Notebook: minibinder variants against a cupin domain-containing protein

Target, a cupin domain-containing protein from Bacillaceae: MIEGKVNIKQLTDSIKKQYDNFVLANINDHCVRVAVFEGVYEWHSHPDSDESFLVLEGELQIDIEGLEEPIILQPQDFYTVTAGIVHRTRASCRTVNLCFEKDEAETVFITDNRP
Starting design, a 91-residue minibinder: GLKGKVKVFIAKASDPDDPNPPSFELPADTARELTVDGKPVTVEAQFTPVADNSEVEVRVLKNGKLRMKYKLVVPAATPELPEVKFPFFRQ

Here is the predicted structure of the unmutated complex.
Amino acid sequence: MIEGKVNIKQLTDSIKKQYDNFVLANINDHCVRVAVFEGVYEWHSHPDSDESFLVLEGELQIDIEGLEEPIILQPQDFYTVTAGIVHRTRASCRTVNLCFEKDEAETVFITDNRP
Amino acid sequence: GLKGKVKVFIAKASDPDDPNPPSFELPADTARELTVDGKPVTVEAQFTPVADNSEVEVRVLKNGKLRMKYKLVVPAATPELPEVKFPFFRQ
Repeated sequence: MIEGKVNIKQLTDSIKKQYDNFVLANINDHCVRVAVFEGVYEWHSHPDSDESFLVLEGELQIDIEGLEEPIILQPQDFYTVTAGIVHRTRASCRTVNLCFEKDEAETVFITDNRP
Repeated sequence: GLKGKVKVFIAKASDPDDPNPPSFELPADTARELTVDGKPVTVEAQFTPVADNSEVEVRVLKNGKLRMKYKLVVPAATPELPEVKFPFFRQ
């Protein structure tokens, strides 16, 4: 947890990694995460938590299992994936977003190899 | 039950697109302790027979809490080594 006033743009502009995802703050049993991201984070679900996204920079695409069109988030867009929904996130350029979810939420990666 | 192994790959945040991330073999119903991106984790494997198949579940725990898991179904009689690839670890 980061203490005191934080300017998120200042914080994330200093991040040189292609990927970083960390807890900015806890609110009771929930957390606010900061993600710096580019690429694809594979299909998964969080059975124990909703996950809300707020994009600050770039563009985030959320693919939802069973939905033909992705959810496309521009800066200032907000979207909630409810618990148990299988989804994938994609970013073709460097993006920065906040995530709001239960602290230490489980991630279940899903592969269906059945005929 | 069946005795098997699973090959586990865990991508590091420092090189998330590495086509050959660090890997190790993990026998059925065992656990392995290792360090990923400077953090200690435990990786567990569980094989459960389901009809003519095996359900393979690989779990990654941090501080005793489940953080990631991967489940797949393989034919119960297969000699093939199943593989599981976890993306980089979110803090």

Every structure and outcome in these notes was computed by a model; none was measured in an experiment.

1. The first variant carried a single swap, Lys65 to Tyr. Lys65 sits on the binder's strand 6, where its side chain lay against the target's Glu104. Should the binder carry Tyr65, its affinity for the target was predicted to fall, so the starting design stayed the best design so far. The new Tyr was not placed with confidence, so its contacts can't be read. The likely reason is charge: Lys is positive and suits an acidic neighbor, while Tyr is neutral.

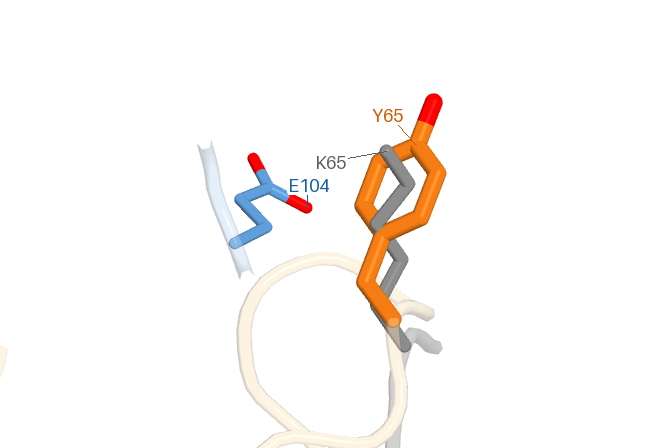
Close-up of Lys65 to Tyr, with the old side chain in gray, the new one in orange and the target's Glu104 in blue. These views use one predicted model apiece and draw its polar contacts as dashes; the text follows the consensus of the predictions, so the two can differ.

2. The next variant changed Tyr70 to Arg, also on strand 6. Tyr70 had rested on the target's Phe109 and Thr111. When this swap was introduced into the best design so far, predicted binding to the target was greatly improved, and the variant was carried forward. Arg70 kept the contact with Phe109 and added a salt bridge to the target's Glu42. Nearby, the binder's Met68 gained contact with Thr107. The new pairing of opposite charges probably accounts for much of the gain.

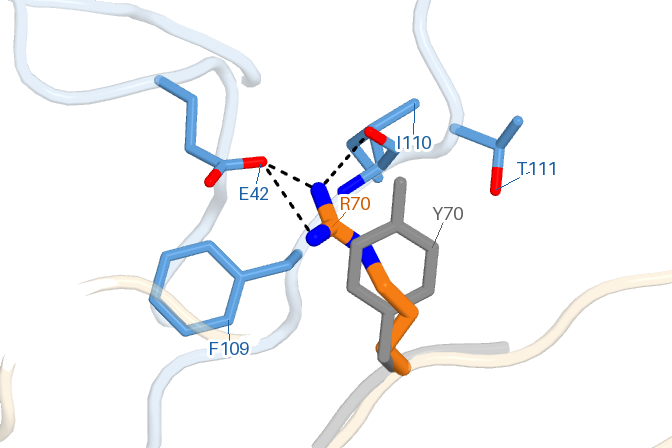
Close-up of Tyr70 to Arg, with the target's Glu42, Phe109, Ile110 and Thr111.

3. Two swaps came together in the C-terminal loop: Phe88 to Ile and Arg90 to Val. Phe88 had packed against the target's Tyr19 and Tyr41, with a backbone hydrogen bond to Tyr41. Arg90 had touched Arg33 and Tyr41 and formed salt bridges with Glu51 and Glu101, despite the like charge of Arg33 close by. Carrying both swaps, the binder formed a predicted interaction weaker than that of the best design so far, which was kept. Neither new residue held a steady contact with the target, and Met68 lost Thr107. A plausible reason is that the smaller, uncharged pair gave up both aromatic packing and salt bridges, though the two effects can't be separated.

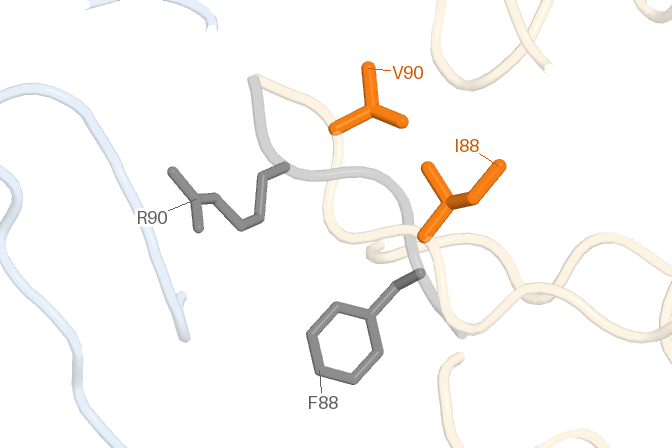
Close-up of Phe88 to Ile and Arg90 to Val, with the old binder laid onto the new pose; no target residue is close enough to be drawn.

4. This variant paired Ala13 to Tyr with Arg70 to Glu. Ala13, in a loop, made only slight contact with the target's Tyr19; Arg70 held its salt bridge with Glu42 and lay against Phe109. Tried together, they made binding to the target drop sharply, per model, and the best design so far was unchanged. Neither new side chain had a confident position. Glu70 would put a negative charge where the target already has Glu42, a likely cause, but Tyr13 may have contributed.

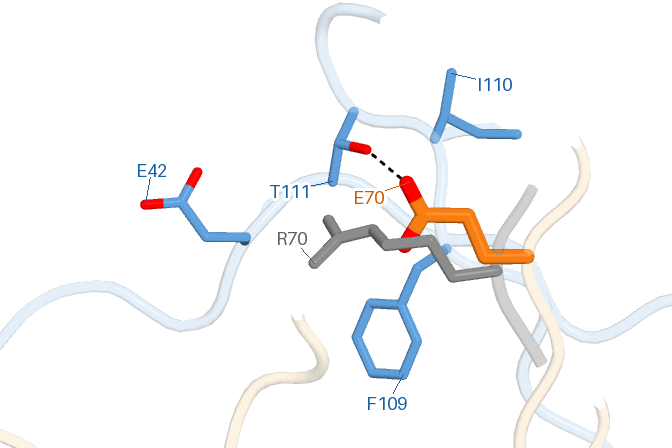
Close-up of Arg70 to Glu, with the target's Glu42, Phe109, Ile110 and Thr111.

5. Phe88 was revisited alone, as Phe88 to Trp. The original ring touched the target's Tyr19 and Tyr41, and the residue's backbone bonded to Tyr41. Applied to the best design so far, the swap was predicted to be binding-neutral, and it was not carried forward. Trp88 made only faint contact with Asn21 and Tyr41, and Met68 again lost Thr107. The contacts look poorer, so they don't explain the even result.

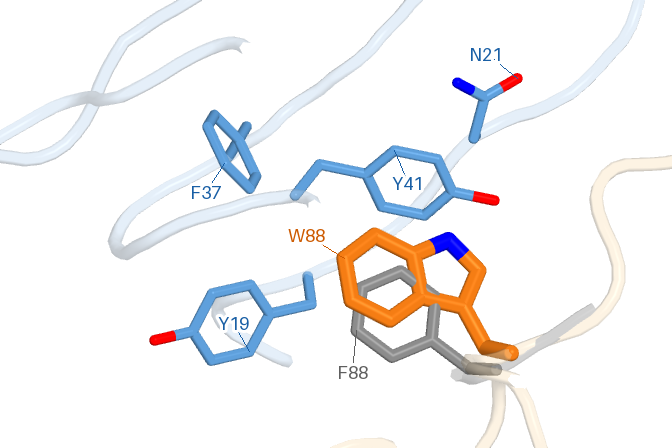
Close-up of Phe88 to Trp, with the target's Tyr19, Asn21, Phe37 and Tyr41.

6. Two leucines on strand 6 were shortened together: Leu66 to Val and Leu72 to Val. Leu66 had rested on the target's Glu106, and Leu72 had only grazed Thr111. Should the binder carry both, its affinity for the target was predicted to rise, and this variant became the best design so far. Val66 kept its contact with Glu106, and Val72 settled more firmly on Thr111. Elsewhere Ala13 met Tyr19, Lys65 met Glu104, and Lys69 formed a salt bridge with Glu106. Val is a good strand former, which may have helped, but the two swaps were not separated.

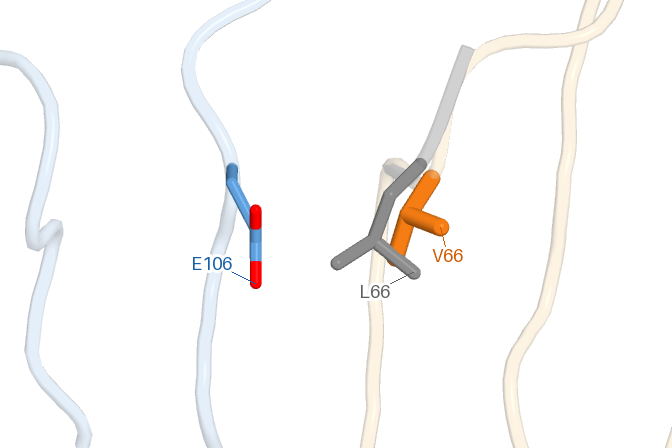
Close-up of Leu66 to Val, with the target's Glu106.

7. Pro87 to Asp came next. Pro87 sits in the loop after strand 7, where it touched the target's Tyr41, Glu42 and Phe109. When Asp87 was introduced into the best design so far, binding was predicted to be much weakened, and the swap was dropped. Asp87 sat near Glu42, negative beside negative, and the binder's pose shifted. Lys65 lost its contacts with Glu104, although Phe89 gained Tyr19 and the backbone of Arg90 bonded to Asn21. Charge repulsion at Glu42 is the likely problem.

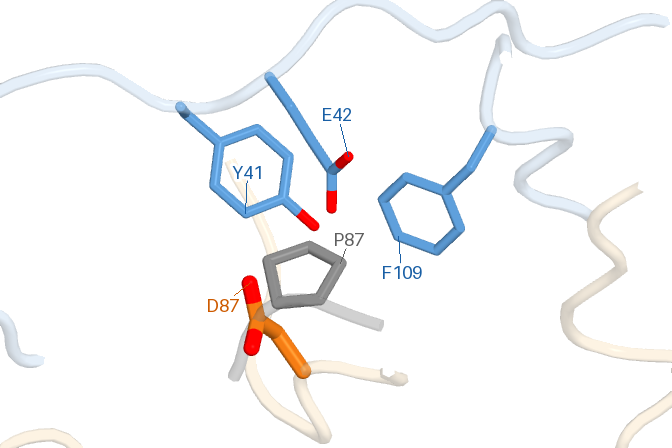
Close-up of Pro87 to Asp, with the target's Tyr41, Glu42 and Phe109.

8. This variant joined Asn63 to Asp with Pro87 to Arg. Asn63, in a loop, just reached the target's Glu104; Pro87 still lay against Tyr41, Glu42 and Phe109. Carrying both, the binder formed an interaction predicted to be weaker than that of the best design so far, which stood. Asp63 came close to Glu104, a like charge, and Arg87 only skimmed Val40 and Glu42. Arg90 exchanged Tyr41 and Glu51 for Arg33 and Glu101. Losing Pro87's packing may have hurt, but Asp63 confuses the picture.

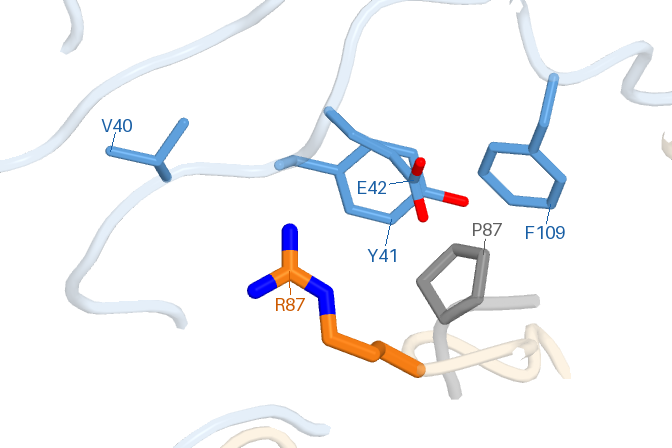
Close-up of Pro87 to Arg, with the target's Val40, Tyr41, Glu42 and Phe109.

9. Two neighbors on strand 6 were changed, Arg70 to Val and Lys71 to His. Arg70 bridged to the target's Glu42, lay on Phe109 and bonded through its side chain to the backbone of Ile110. Lys71 contributed a backbone hydrogen bond to Thr111. Tried as a pair; binding to the target dropped sharply, per model, and neither swap was kept. Val70 touched Phe109 and Thr111, while His71 made only light contact with those same residues. Val can't replace Arg's charge beside Glu42, which probably mattered, though His71's share is unknown.

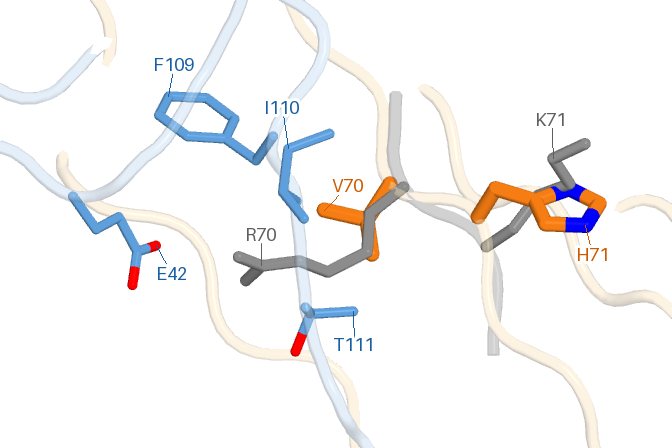
Close-up of Arg70 to Val and Lys71 to His, with the target's Glu42, Phe109, Ile110 and Thr111.

10. Met68 to Ser was tested alone. Met68, on strand 6, packed against the target's Phe109. Applied to the best design so far, the swap was predicted to be neutral for binding, and the design was left as it was. Ser68 still touched Phe109. The binder's Gln91 gained a backbone pairing with Asn21, while Val72 lost Thr111. The retained contact with Phe109 may be why so large a cut in side-chain size cost so little.

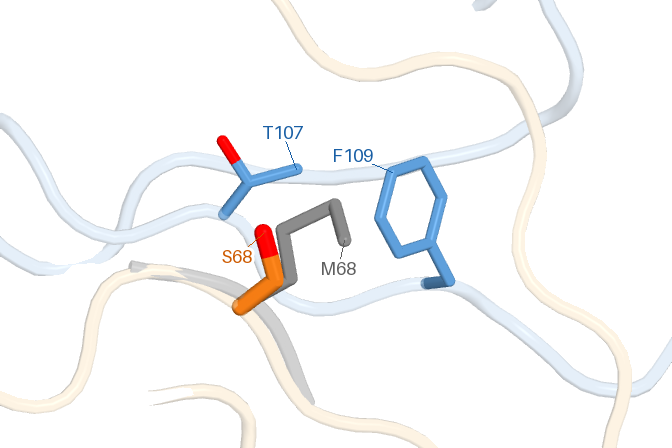
Close-up of Met68 to Ser, with the target's Thr107 and Phe109.

11. Arg70 to Glu returned, this time with Val72 to Thr. Arg70 had its salt bridge to the target's Glu42, its contact with Phe109 and its side-chain bond to the backbone of Ile110; Val72 rested on Thr111. Should the binder carry both swaps, its affinity for the target was predicted to fall steeply, so neither went forward. Glu70 kept only Phe109, and Thr72 barely met Thr111. Reversing the charge opposite Glu42 is again the likeliest cause, with some share possible for Thr72.

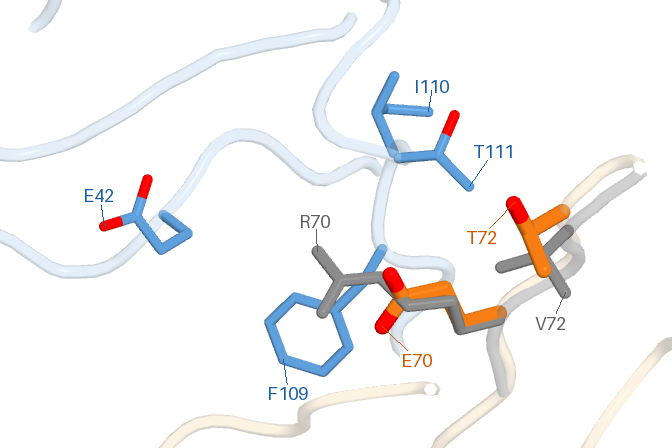
Close-up of Arg70 to Glu and Val72 to Thr, with the target's Glu42, Phe109, Ile110 and Thr111.

12. Pro87 to Arg was now tried without a partner. Pro87 made its usual contacts with the target's Tyr41, Glu42 and Phe109. When the swap was introduced into the best design so far, predicted binding was weakened, and Pro87 stayed. Arg87 found no steady contact, even with acidic Glu42 in the area. Lys65 lost Glu104, and Arg90 moved from Tyr41 toward Arg33 and Glu101. Losing the compact, nonpolar Pro probably cost more than a positive charge could return.

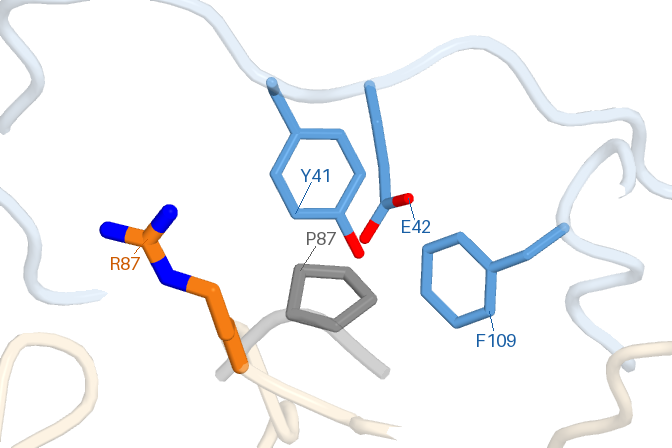
Close-up of Pro87 to Arg, with the target's Tyr41, Glu42 and Phe109.

13. This variant combined Phe86 to Tyr, on strand 7, with Arg90 to Lys, in the loop beyond. Phe86 lay on the target's Phe109. Arg90 touched Asn21 and Tyr41, hydrogen-bonded to His46 and Thr107, and bridged to Glu51. Carrying both, the binder formed an interaction predicted to be weaker than that of the best design so far, which was retained. Tyr86 kept Phe109. Lys90 kept Asn21 and Glu51 and added Glu101, but lost Tyr41 and both hydrogen bonds. Lys has fewer ways to hydrogen-bond than Arg, a possible reason, though Tyr86 can't be excluded.

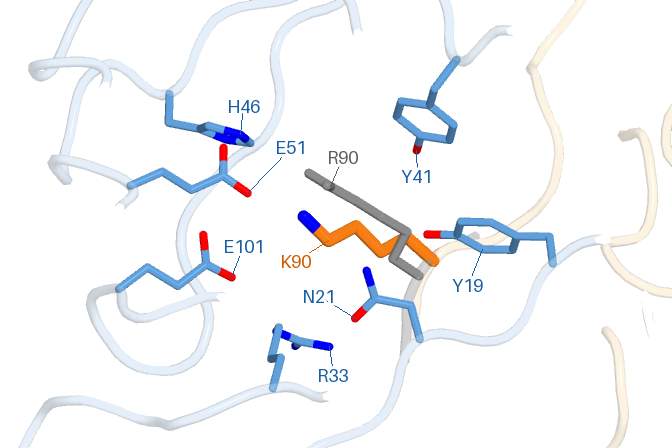
Close-up of Arg90 to Lys, with the target's Tyr19, Asn21, Arg33, Tyr41, His46, Glu51 and Glu101.

14. Val72 to Thr was joined with Pro87 to Lys. Val72 rested on the target's Thr111, and Pro87 on Tyr41, Glu42 and Phe109. Tried together; binding to the target dropped, per model, and the best design so far held. Thr72 made slight contact with Thr111, and Lys87's side chain bonded to the backbone of Val40. Arg67 gained side-chain bonds to the backbones of Glu104 and Ala105, but Lys65 lost Glu104 and Arg70 lost its bond to Ile110. The loss of nonpolar packing at 87 likely contributed.

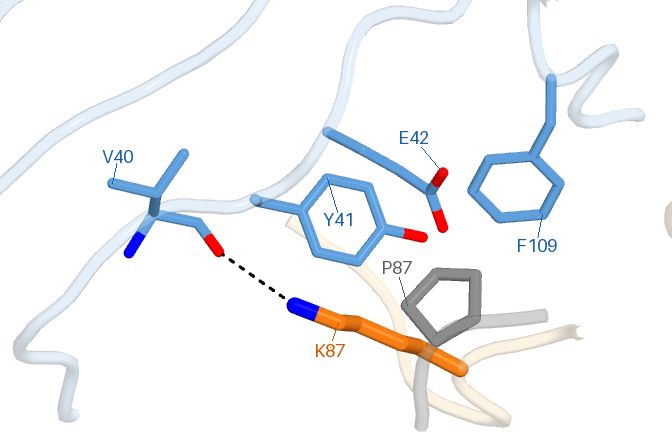
Close-up of Pro87 to Lys, with the target's Val40, Tyr41, Glu42 and Phe109.

15. Two loop residues changed here, Ala76 to Lys and Gln91 to Trp. Ala76 had no steady contact with the target. Gln91, the last residue, lay on Phe22 and made a backbone hydrogen bond to Arg33. Applied to the best design so far, the pair was predicted to favor binding, and both swaps were carried forward. Lys76 still touched nothing steadily, and Trp91 kept only the backbone bond to Arg33. The binder's Lys62 and Arg67 gained salt bridges with Glu104. The direct contacts of the new residues don't explain the gain, and neither swap can be credited alone.

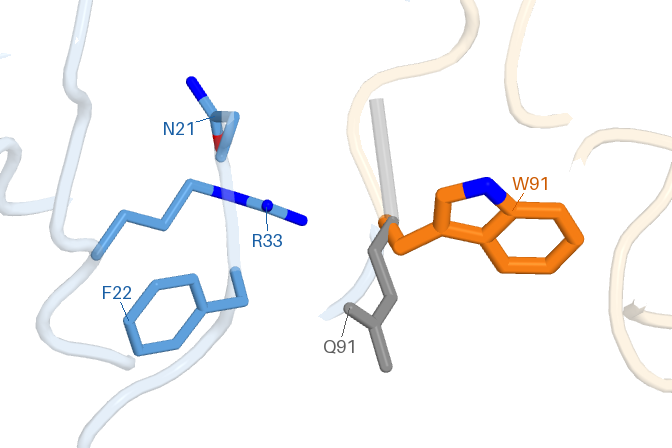
Close-up of Gln91 to Trp, with the target's Asn21, Phe22 and Arg33.

16. Arg90 to Met was tested alone. Arg90 touched the target's Asn21 and Tyr41, bridged to Glu51 and hydrogen-bonded to Thr107. Should the binder carry Met90, its affinity for the target was predicted to hold steady, and the swap was not adopted. Met90 kept only Asn21. Phe89 gained Thr107, but Lys62 and Arg67 lost their salt bridges with Glu104. The contacts don't explain why so many lost charge pairs cost so little.

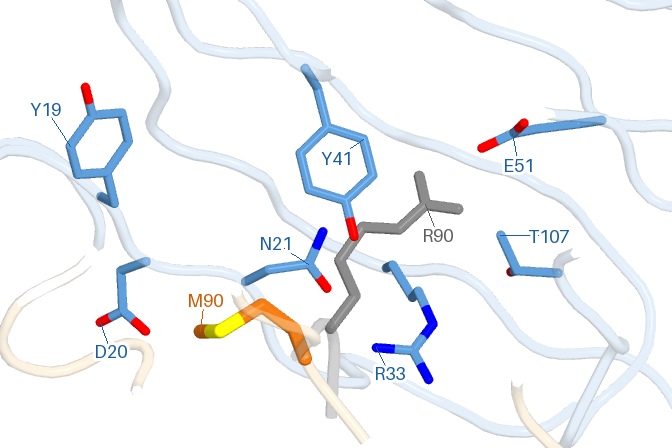
Close-up of Arg90 to Met, with the target's Tyr19, Asp20, Asn21, Arg33, Tyr41, Glu51 and Thr107.

The overall best was the variant from the fifteenth trial, predicted to bind far better than the starting design. It carries Arg70, Val66, Val72, Lys76 and Trp91.

Final design: GLKGKVKVFIAKASDPDDPNPPSFELPADTARELTVDGKPVTVEAQFTPVADNSEVEVRVLKNGKVRMKRKVVVPKATPELPEVKFPFFRW

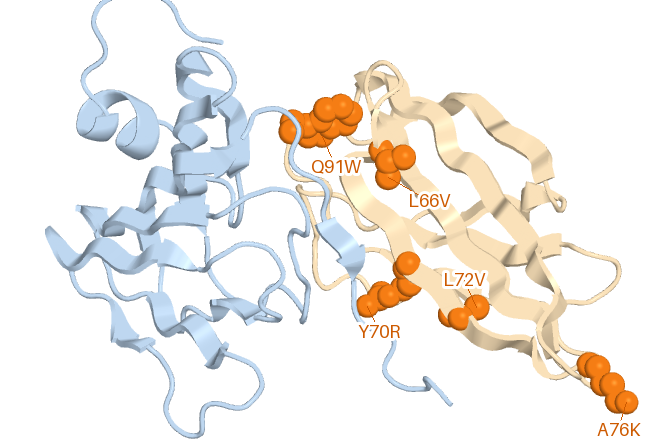
The whole final complex, with the target in pale blue, the binder in pale orange and the side chains that differ from the start as orange spheres.

What this target wants from a binder, as far as the predictions go, is a strand 6 with positive side chains facing its acidic residues. Position 70 carries the clearest signal. Arg, beside the target's Glu42, was strongly favored over Tyr, and the variants with Glu or Val there fell far behind, though each had a partner swap. Lys was favored over Tyr at 65, near Glu104. Position 87 wants compact, nonpolar Pro against Tyr41 and Phe109: Asp and Arg each lost alone, and Lys lost in a pair. At 88 an aromatic residue seems to suit, since Trp matched Phe, while Ile lost only alongside a change at 90. Position 90 is less certain: Met matched Arg, and the Lys and Val losses came in pairs. Position 68 tolerated Ser. Val at 66 and 72 was favored as a pair, as were Lys76 and Trp91, with no single swap isolated. Above all, the predictions favor avoiding negative charge near Glu42 and charged residues at 87.